# A nanobody against a Tox-REase-5 domain

The site on this target, a Tox-REase-5 domain-containing protein from Myxococcaceae, posed a mixed chemical problem. A binder had to cover aromatic side chains, pair with an exposed strand and accommodate a helix bearing amides and positive charges. No binding was measured for this account; every structure and outcome is a prediction.

Target sequence: MLEAKGQGYARFFEGLDPKEWFRHSGAKGLVDQARRQSEKVRGLGFSIRWHVAEQQAADAIEKLLMRNRIKGIEVVCTPAL

Starting nanobody (VHH): QVKLEESGGGSVQAGGSLRLSCAASGHTYSDYTMGWFRQVPGKEREGVARIFTPLSVIWYADSVRDRFTISQDNAKNTVYLQMNSLKLEDTAIYYCTLEKGFNLGDPDENAVWGQGTQVTVSS

Numbering is sequential along each chain and follows no antibody scheme. In the starting model, CDR2 lay against the target's Phe12 and its strand from Trp50 to Val52, while CDR3 reached Trp50 and the helix carrying Gln33, Gln37 and Lys40. All mutations were in the nanobody, and each variant was built on and compared with the baseline, the best design up to that point.

## 1. Val57 to Thr, Gly105 to Tyr

Changing Val57 to Thr and Gly105 to Tyr was predicted to impair binding. In CDR2, Val57 had rested on the target's Trp50 and Val52; in CDR3, Gly105 had grazed its Gln33 and Gln37. The variant could not be placed reliably, and neither mutation could be blamed separately.

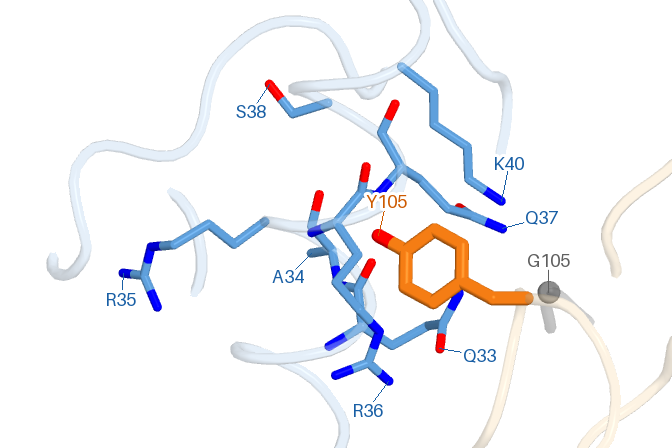
Gly105 to Tyr, laid onto the earlier pose near Gln33, Gln37 and Lys40, with old side chains gray, new ones orange and target residues blue. In every panel, a dashed line is a polar contact in that particular model; the text goes by what most predictions agree on, which may be fewer bonds.

## 2. Val57 to Tyr

Val57 to Tyr gave a poorer predicted binder, with no dependable pose. A phenol ring was probably too large for the space valine filled against the target's Trp50 and Val52.

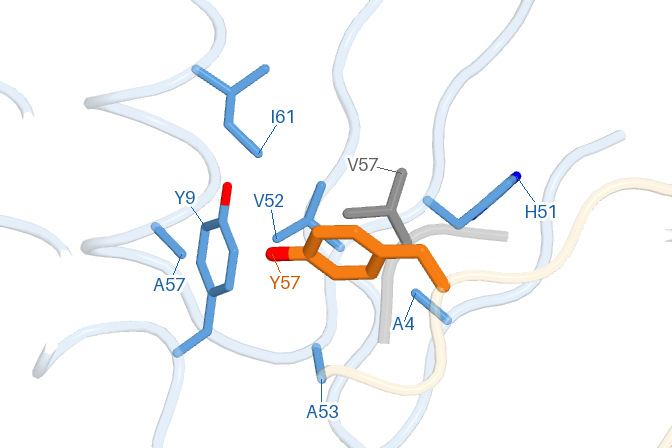
Val57 to Tyr near the target's His51, Val52 and Ile61.

## 3. Ser30 to Asp

Ser30 to Asp, in CDR1, left predicted binding about the same. Serine had only brushed the target's Arg11, and aspartate made no lasting contact despite its complementary charge. Ser30 stayed.

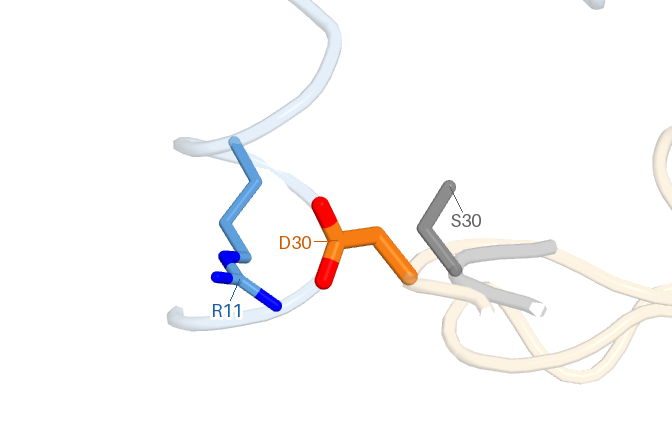
Ser30 to Asp with the target's Arg11.

## 4. Phe102 to Tyr

The Phe102 to Tyr variant was inferior by the score. This CDR3 ring had lain against the target's Gly29, Leu30, Gln33 and Trp50, and adding a hydroxyl left the pose uncertain. That largely nonpolar patch may have offered it neither room nor a partner.

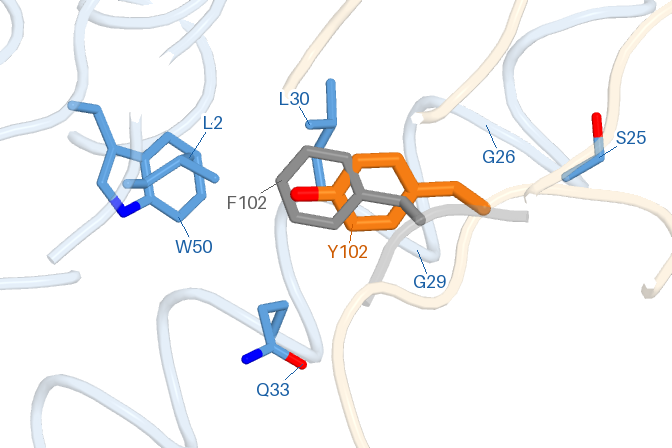
Phe102 to Tyr among the target's Gly29, Leu30, Gln33 and Trp50.

## 5. Val57 to Leu

Val57 to Leu was predicted to impair binding, and no convincing complex emerged. Leucine is hydrophobic too, but it is longer and branches farther out, so the fit against the target's Trp50 and Val52 seemed to depend on shape.

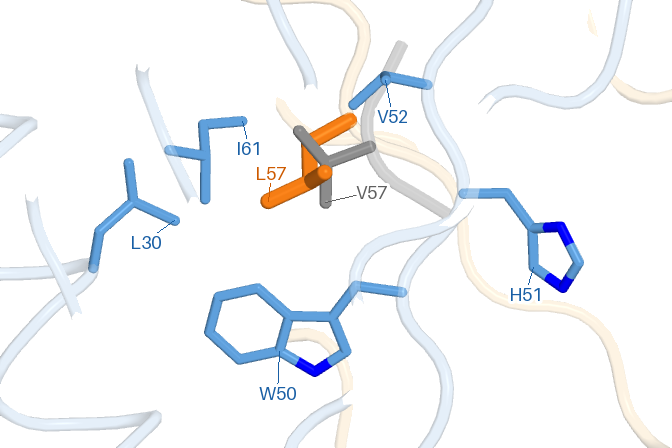
Val57 to Leu beside the target's Trp50, Val52 and Ile61.

## 6. Pro54 to Trp

Replacing Pro54 with Trp produced a poorer predicted binder. Proline had packed against the target's Phe12, whereas the variant had no reliable placement. The indole may have crowded the site, or CDR2 may have needed proline's backbone restraint.

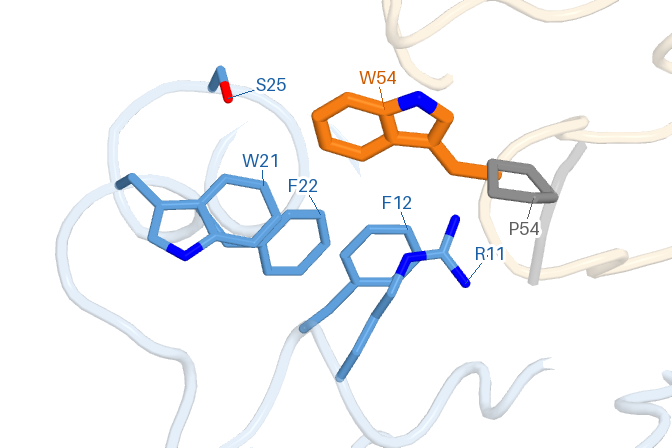
Pro54 to Trp near the target's Phe12, Trp21 and Phe22.

## 7. Asp31 to Tyr, Val57 to Gln

With Asp31 changed to Tyr and Val57 to Gln, the design was inferior by the score and its pose doubtful. Asp31, in CDR1, had made no consistent contact. A longer, polar side chain against the target's Trp50 and Val52 was the likelier problem, though the mutations were not separated.

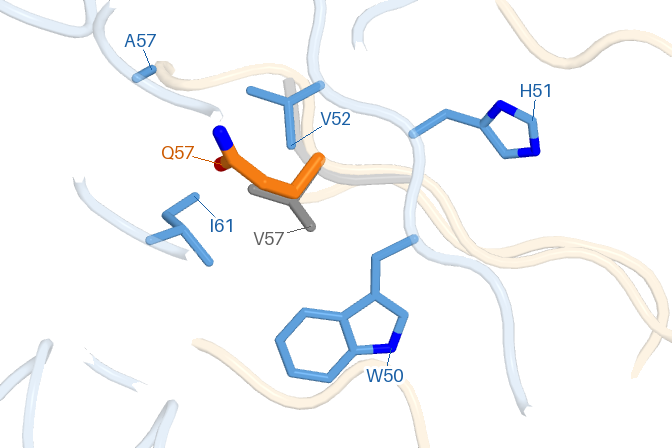
Val57 to Gln, laid onto the earlier pose beside the target's Trp50 and Val52.

## 8. Ser56 to Glu

Ser56 to Glu made no appreciable difference to predicted binding. Both residues only skimmed the target's His51, Val52 and Ala53, suggesting that this CDR2 side chain contributed little. Serine was retained.

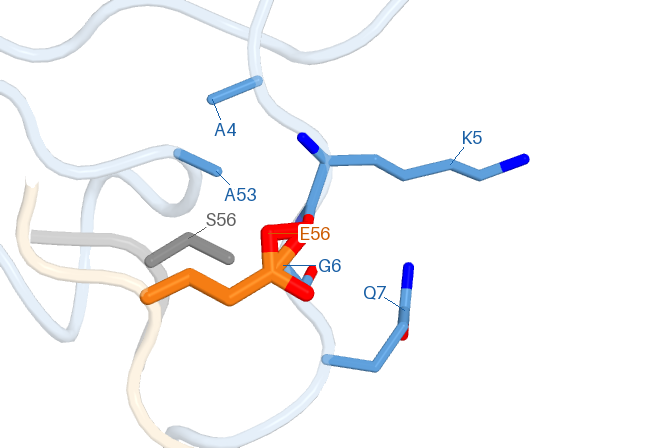
Ser56 to Glu near the target's Lys5, Gln7 and Ala53.

## 9. Gly105 to Pro

Gly105 to Pro was predicted to impair binding, and the model settled on no clear pose. Glycine had made only glancing contact with the target's Gln33 and Gln37. Proline restricts the backbone and lacks an amide hydrogen, either of which could have disturbed CDR3.

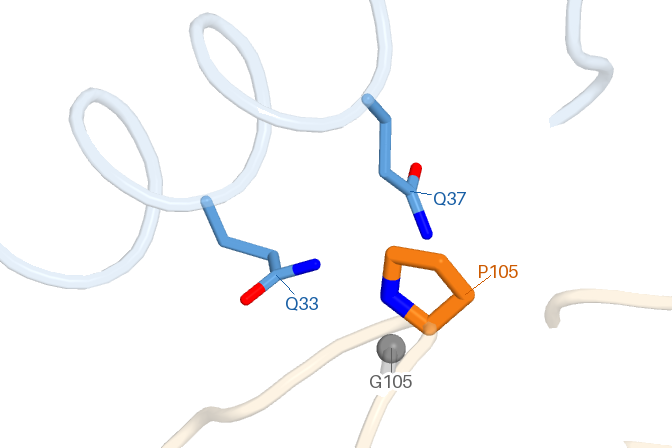
Gly105 to Pro, laid onto the earlier pose by the target's Gln33 and Gln37.

## 10. Asn103 to Tyr, Gly105 to Glu

Together, Asn103 to Tyr and Gly105 to Glu gave a better predicted binder, which became the baseline. Tyr103, like asparagine, hardly touched the target's Gln33. Glu105 did far more than glycine: its backbone hydrogen-bonded to Gln33, and it packed against the target's Gln37 and Lys40, forming a hydrogen bond with the first and a salt bridge with the second.

The binder's Leu104 switched its backbone hydrogen bond from Gln37 to Gln33, its Asp106 gained a salt bridge to the target's Arg36, and its Phe52 met the target's Phe12. An acid suits this basic helix, but Glu105 was never tested alone, so the credit belonged to the pair.

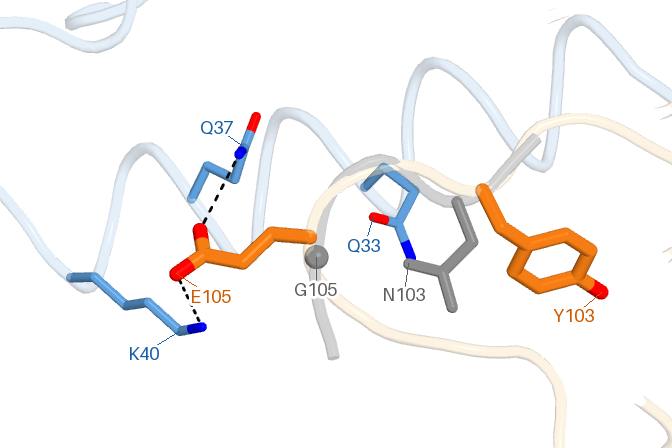
Gly105 to Glu and Asn103 to Tyr with the target's Gln33, Gln37 and Lys40.

## 11. Leu104 to Pro

The Leu104 to Pro variant was far inferior by the score. Leucine had covered the target's Trp50 and made a backbone hydrogen bond to Gln33. No trustworthy pose remained, plausibly because proline both shortened the side chain and constrained the loop.

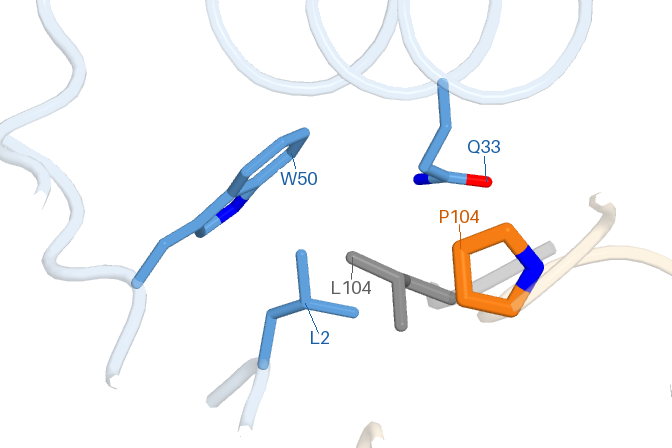
Leu104 to Pro near the target's Gln33 and Trp50.

## 12. Asp31 to Pro, Leu55 to Phe

Combining Asp31 to Pro with Leu55 to Phe was predicted to impair binding severely. In this baseline Asp31 touched the target's Phe12, and Leu55 nestled among its Gly8, Phe12, Phe13 and Ala57. The variant's placement was unreliable; a stiffened CDR1, an oversized ring in CDR2, or both could have been responsible.

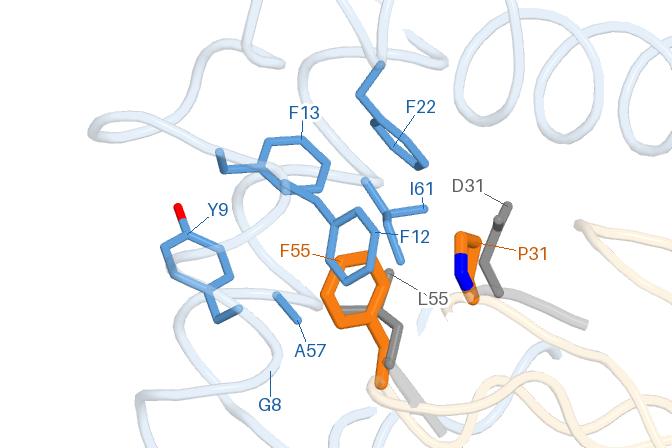
Leu55 to Phe and Asp31 to Pro around the target's Gly8, Phe12 and Phe13.

## 13. Ile58 to Arg

Ile58 to Arg was predicted to improve binding and was carried forward. Isoleucine had paired backbone to backbone with the target's His51. Arginine kept that bond, packed against His51 and hydrogen-bonded to the backbone of the target's Thr78. Its length apparently brought unused surface within reach, although the binder's Leu55 lost contact with the target's Phe13.

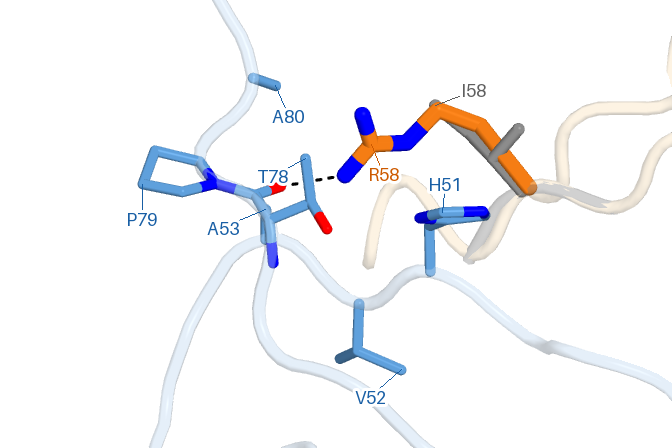
Ile58 to Arg alongside the target's His51 and Thr78.

## 14. Val57 to Met

Val57 to Met made a much poorer predicted binder. Methionine kept valine's contacts with the target's Trp50 and Val52 and also reached Leu30 and Ile61. However, the binder's Phe102 lost the target's Gly29, while its Leu104 lost packing and its Glu105 a backbone hydrogen bond, both with Gln33. The extra length may have pushed CDR3 out of position.

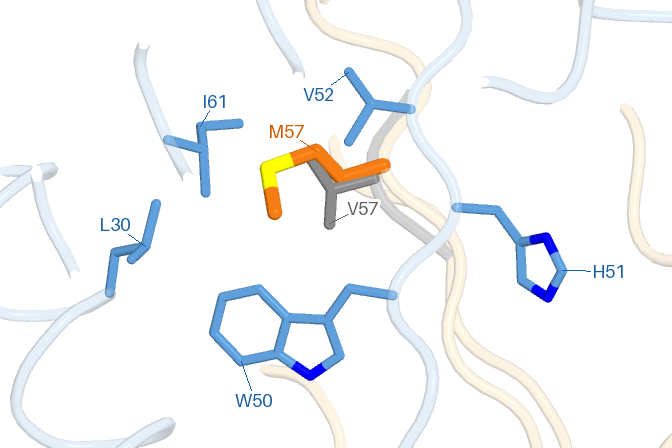
Val57 to Met among the target's Leu30, Trp50, Val52 and Ile61.

## 15. Phe52 to Tyr, Leu104 to Pro

A variant carrying Phe52 to Tyr and Leu104 to Pro was far inferior by the score. In CDR2, Tyr52 left the target's Phe12 and only grazed Phe22 and Gly26. Pro104 still touched the target's Gln33, but both it and the binder's Trp59 lost Trp50, and the binder's Ser30 lost hydrogen bonds to the target's Arg11. Given variant 11, proline alone could have explained the decline.

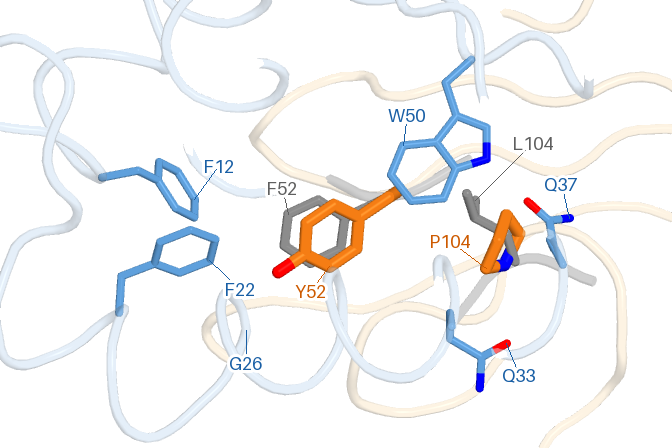
Leu104 to Pro and Phe52 to Tyr with the target's Phe12, Phe22, Gln33 and Trp50.

## 16. Asp106 to Leu

Asp106 to Leu was predicted to impair binding. Leucine preserved the backbone hydrogen bond to the target's Gln33 and the packing against Arg36, but gave up the salt bridges to Arg36 and Lys40. That pointed to charge as the useful feature of this CDR3 residue.

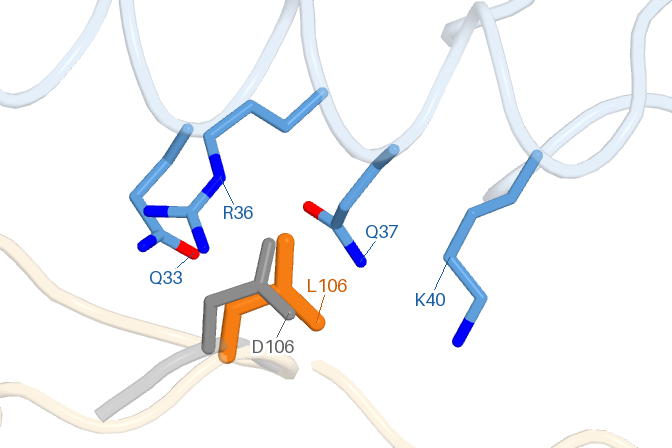
Asp106 to Leu facing the target's Gln33, Arg36 and Lys40.

## 17. Arg58 to Trp

Arg58 to Trp was superior by the score and became the baseline. Tryptophan gave up the hydrogen bond to the target's Thr78, but kept the backbone pairing with His51 and spread across His51, Val52, Ala53 and Thr78. The binder's Ser56 gained a backbone bond to Ala53, and its Leu55 regained the target's Phe13. Broad coverage seemed to be worth more here than arginine's polar tip.

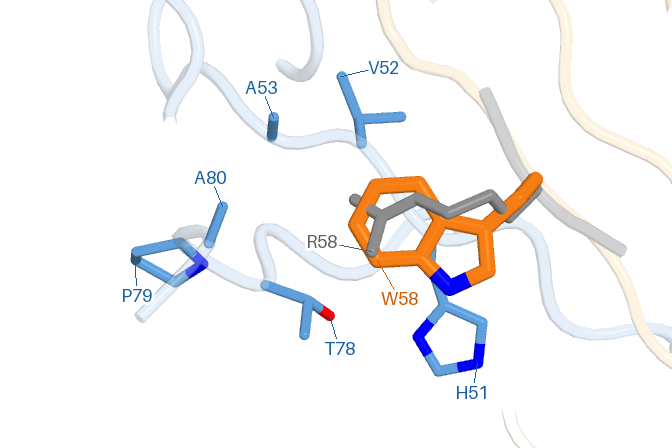
Arg58 to Trp against the target's His51, Val52, Ala53 and Thr78.

## 18. Phe52 to Tyr

On its own, Phe52 to Tyr yielded a better predicted binder and was kept. The ring stayed on the target's Phe12 and now also met Phe22, probably filling the aromatic patch more completely; no new hydrogen bond appeared. This reinforced the suspicion of proline in variant 15, although the baselines differed.

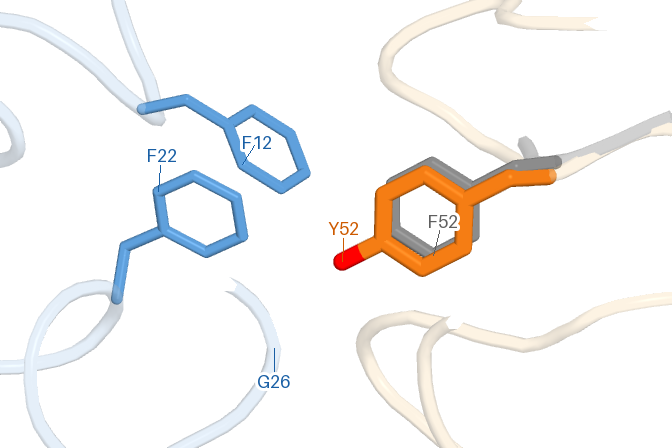
Phe52 to Tyr by the target's Phe12 and Phe22.

## 19. Phe102 to Asn

Phe102 to Asn was predicted to impair binding greatly. Phenylalanine had spanned the target's Gly26, Gly29, Leu30, Gln33 and Trp50, whereas asparagine reached only Leu30, and the binder's Tyr103 also lost its packing on Gln33. A small amide apparently could not replace a flat ring on the surface those glycines left open.

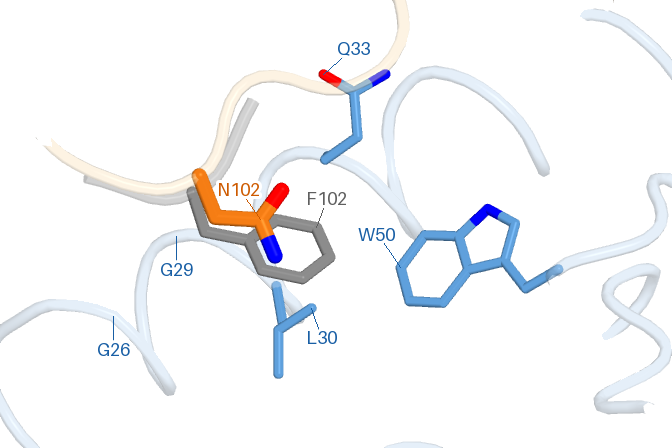
Phe102 to Asn near the target's Gly26, Gly29, Leu30, Gln33 and Trp50.

## What the target wants

The best design was variant 18, a far better predicted binder than the start, with a confidently modelled interface. It carried Phe52 to Tyr, Ile58 to Trp, Asn103 to Tyr and Gly105 to Glu.

Final sequence: QVKLEESGGGSVQAGGSLRLSCAASGHTYSDYTMGWFRQVPGKEREGVARIYTPLSVWWYADSVRDRFTISQDNAKNTVYLQMNSLKLEDTAIYYCTLEKGFYLEDPDENAVWGQGTQVTVSS

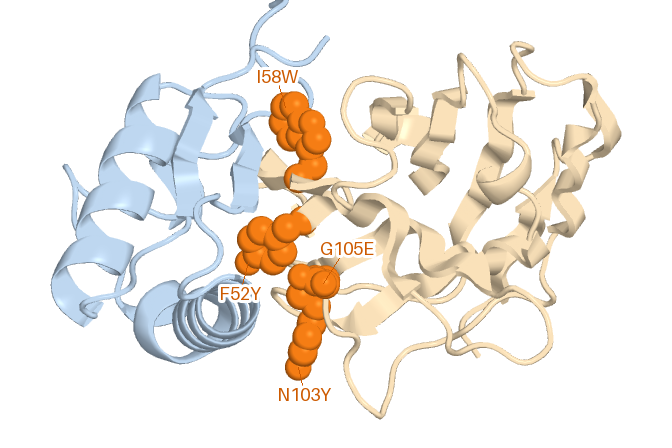
The final complex, with the target pale blue, the binder pale orange and side chains that differ from the start as orange spheres.

In CDR2, the predictions favored Tyr52, Pro54 and Leu55 around the target's Phe12, and compact Val57 against its strand. At binder position 58 they favored a broad aromatic side chain reaching from the target's His51 to Thr78, with the backbone pairing intact.

In CDR3, they favored Phe102 between the target's helix and Trp50, and Leu104 on that same tryptophan. Acidic Glu105 and Asp106 complemented the target's Lys40 while their backbones engaged Gln33, though the benefit of Glu105 was seen only together with Tyr103.

The predictions argued against larger side chains at binder positions 54 and 57, polar groups at 102, proline at 104 or 105, and removing the charge at 106. Acids at 30 and 56 offered no predicted gain.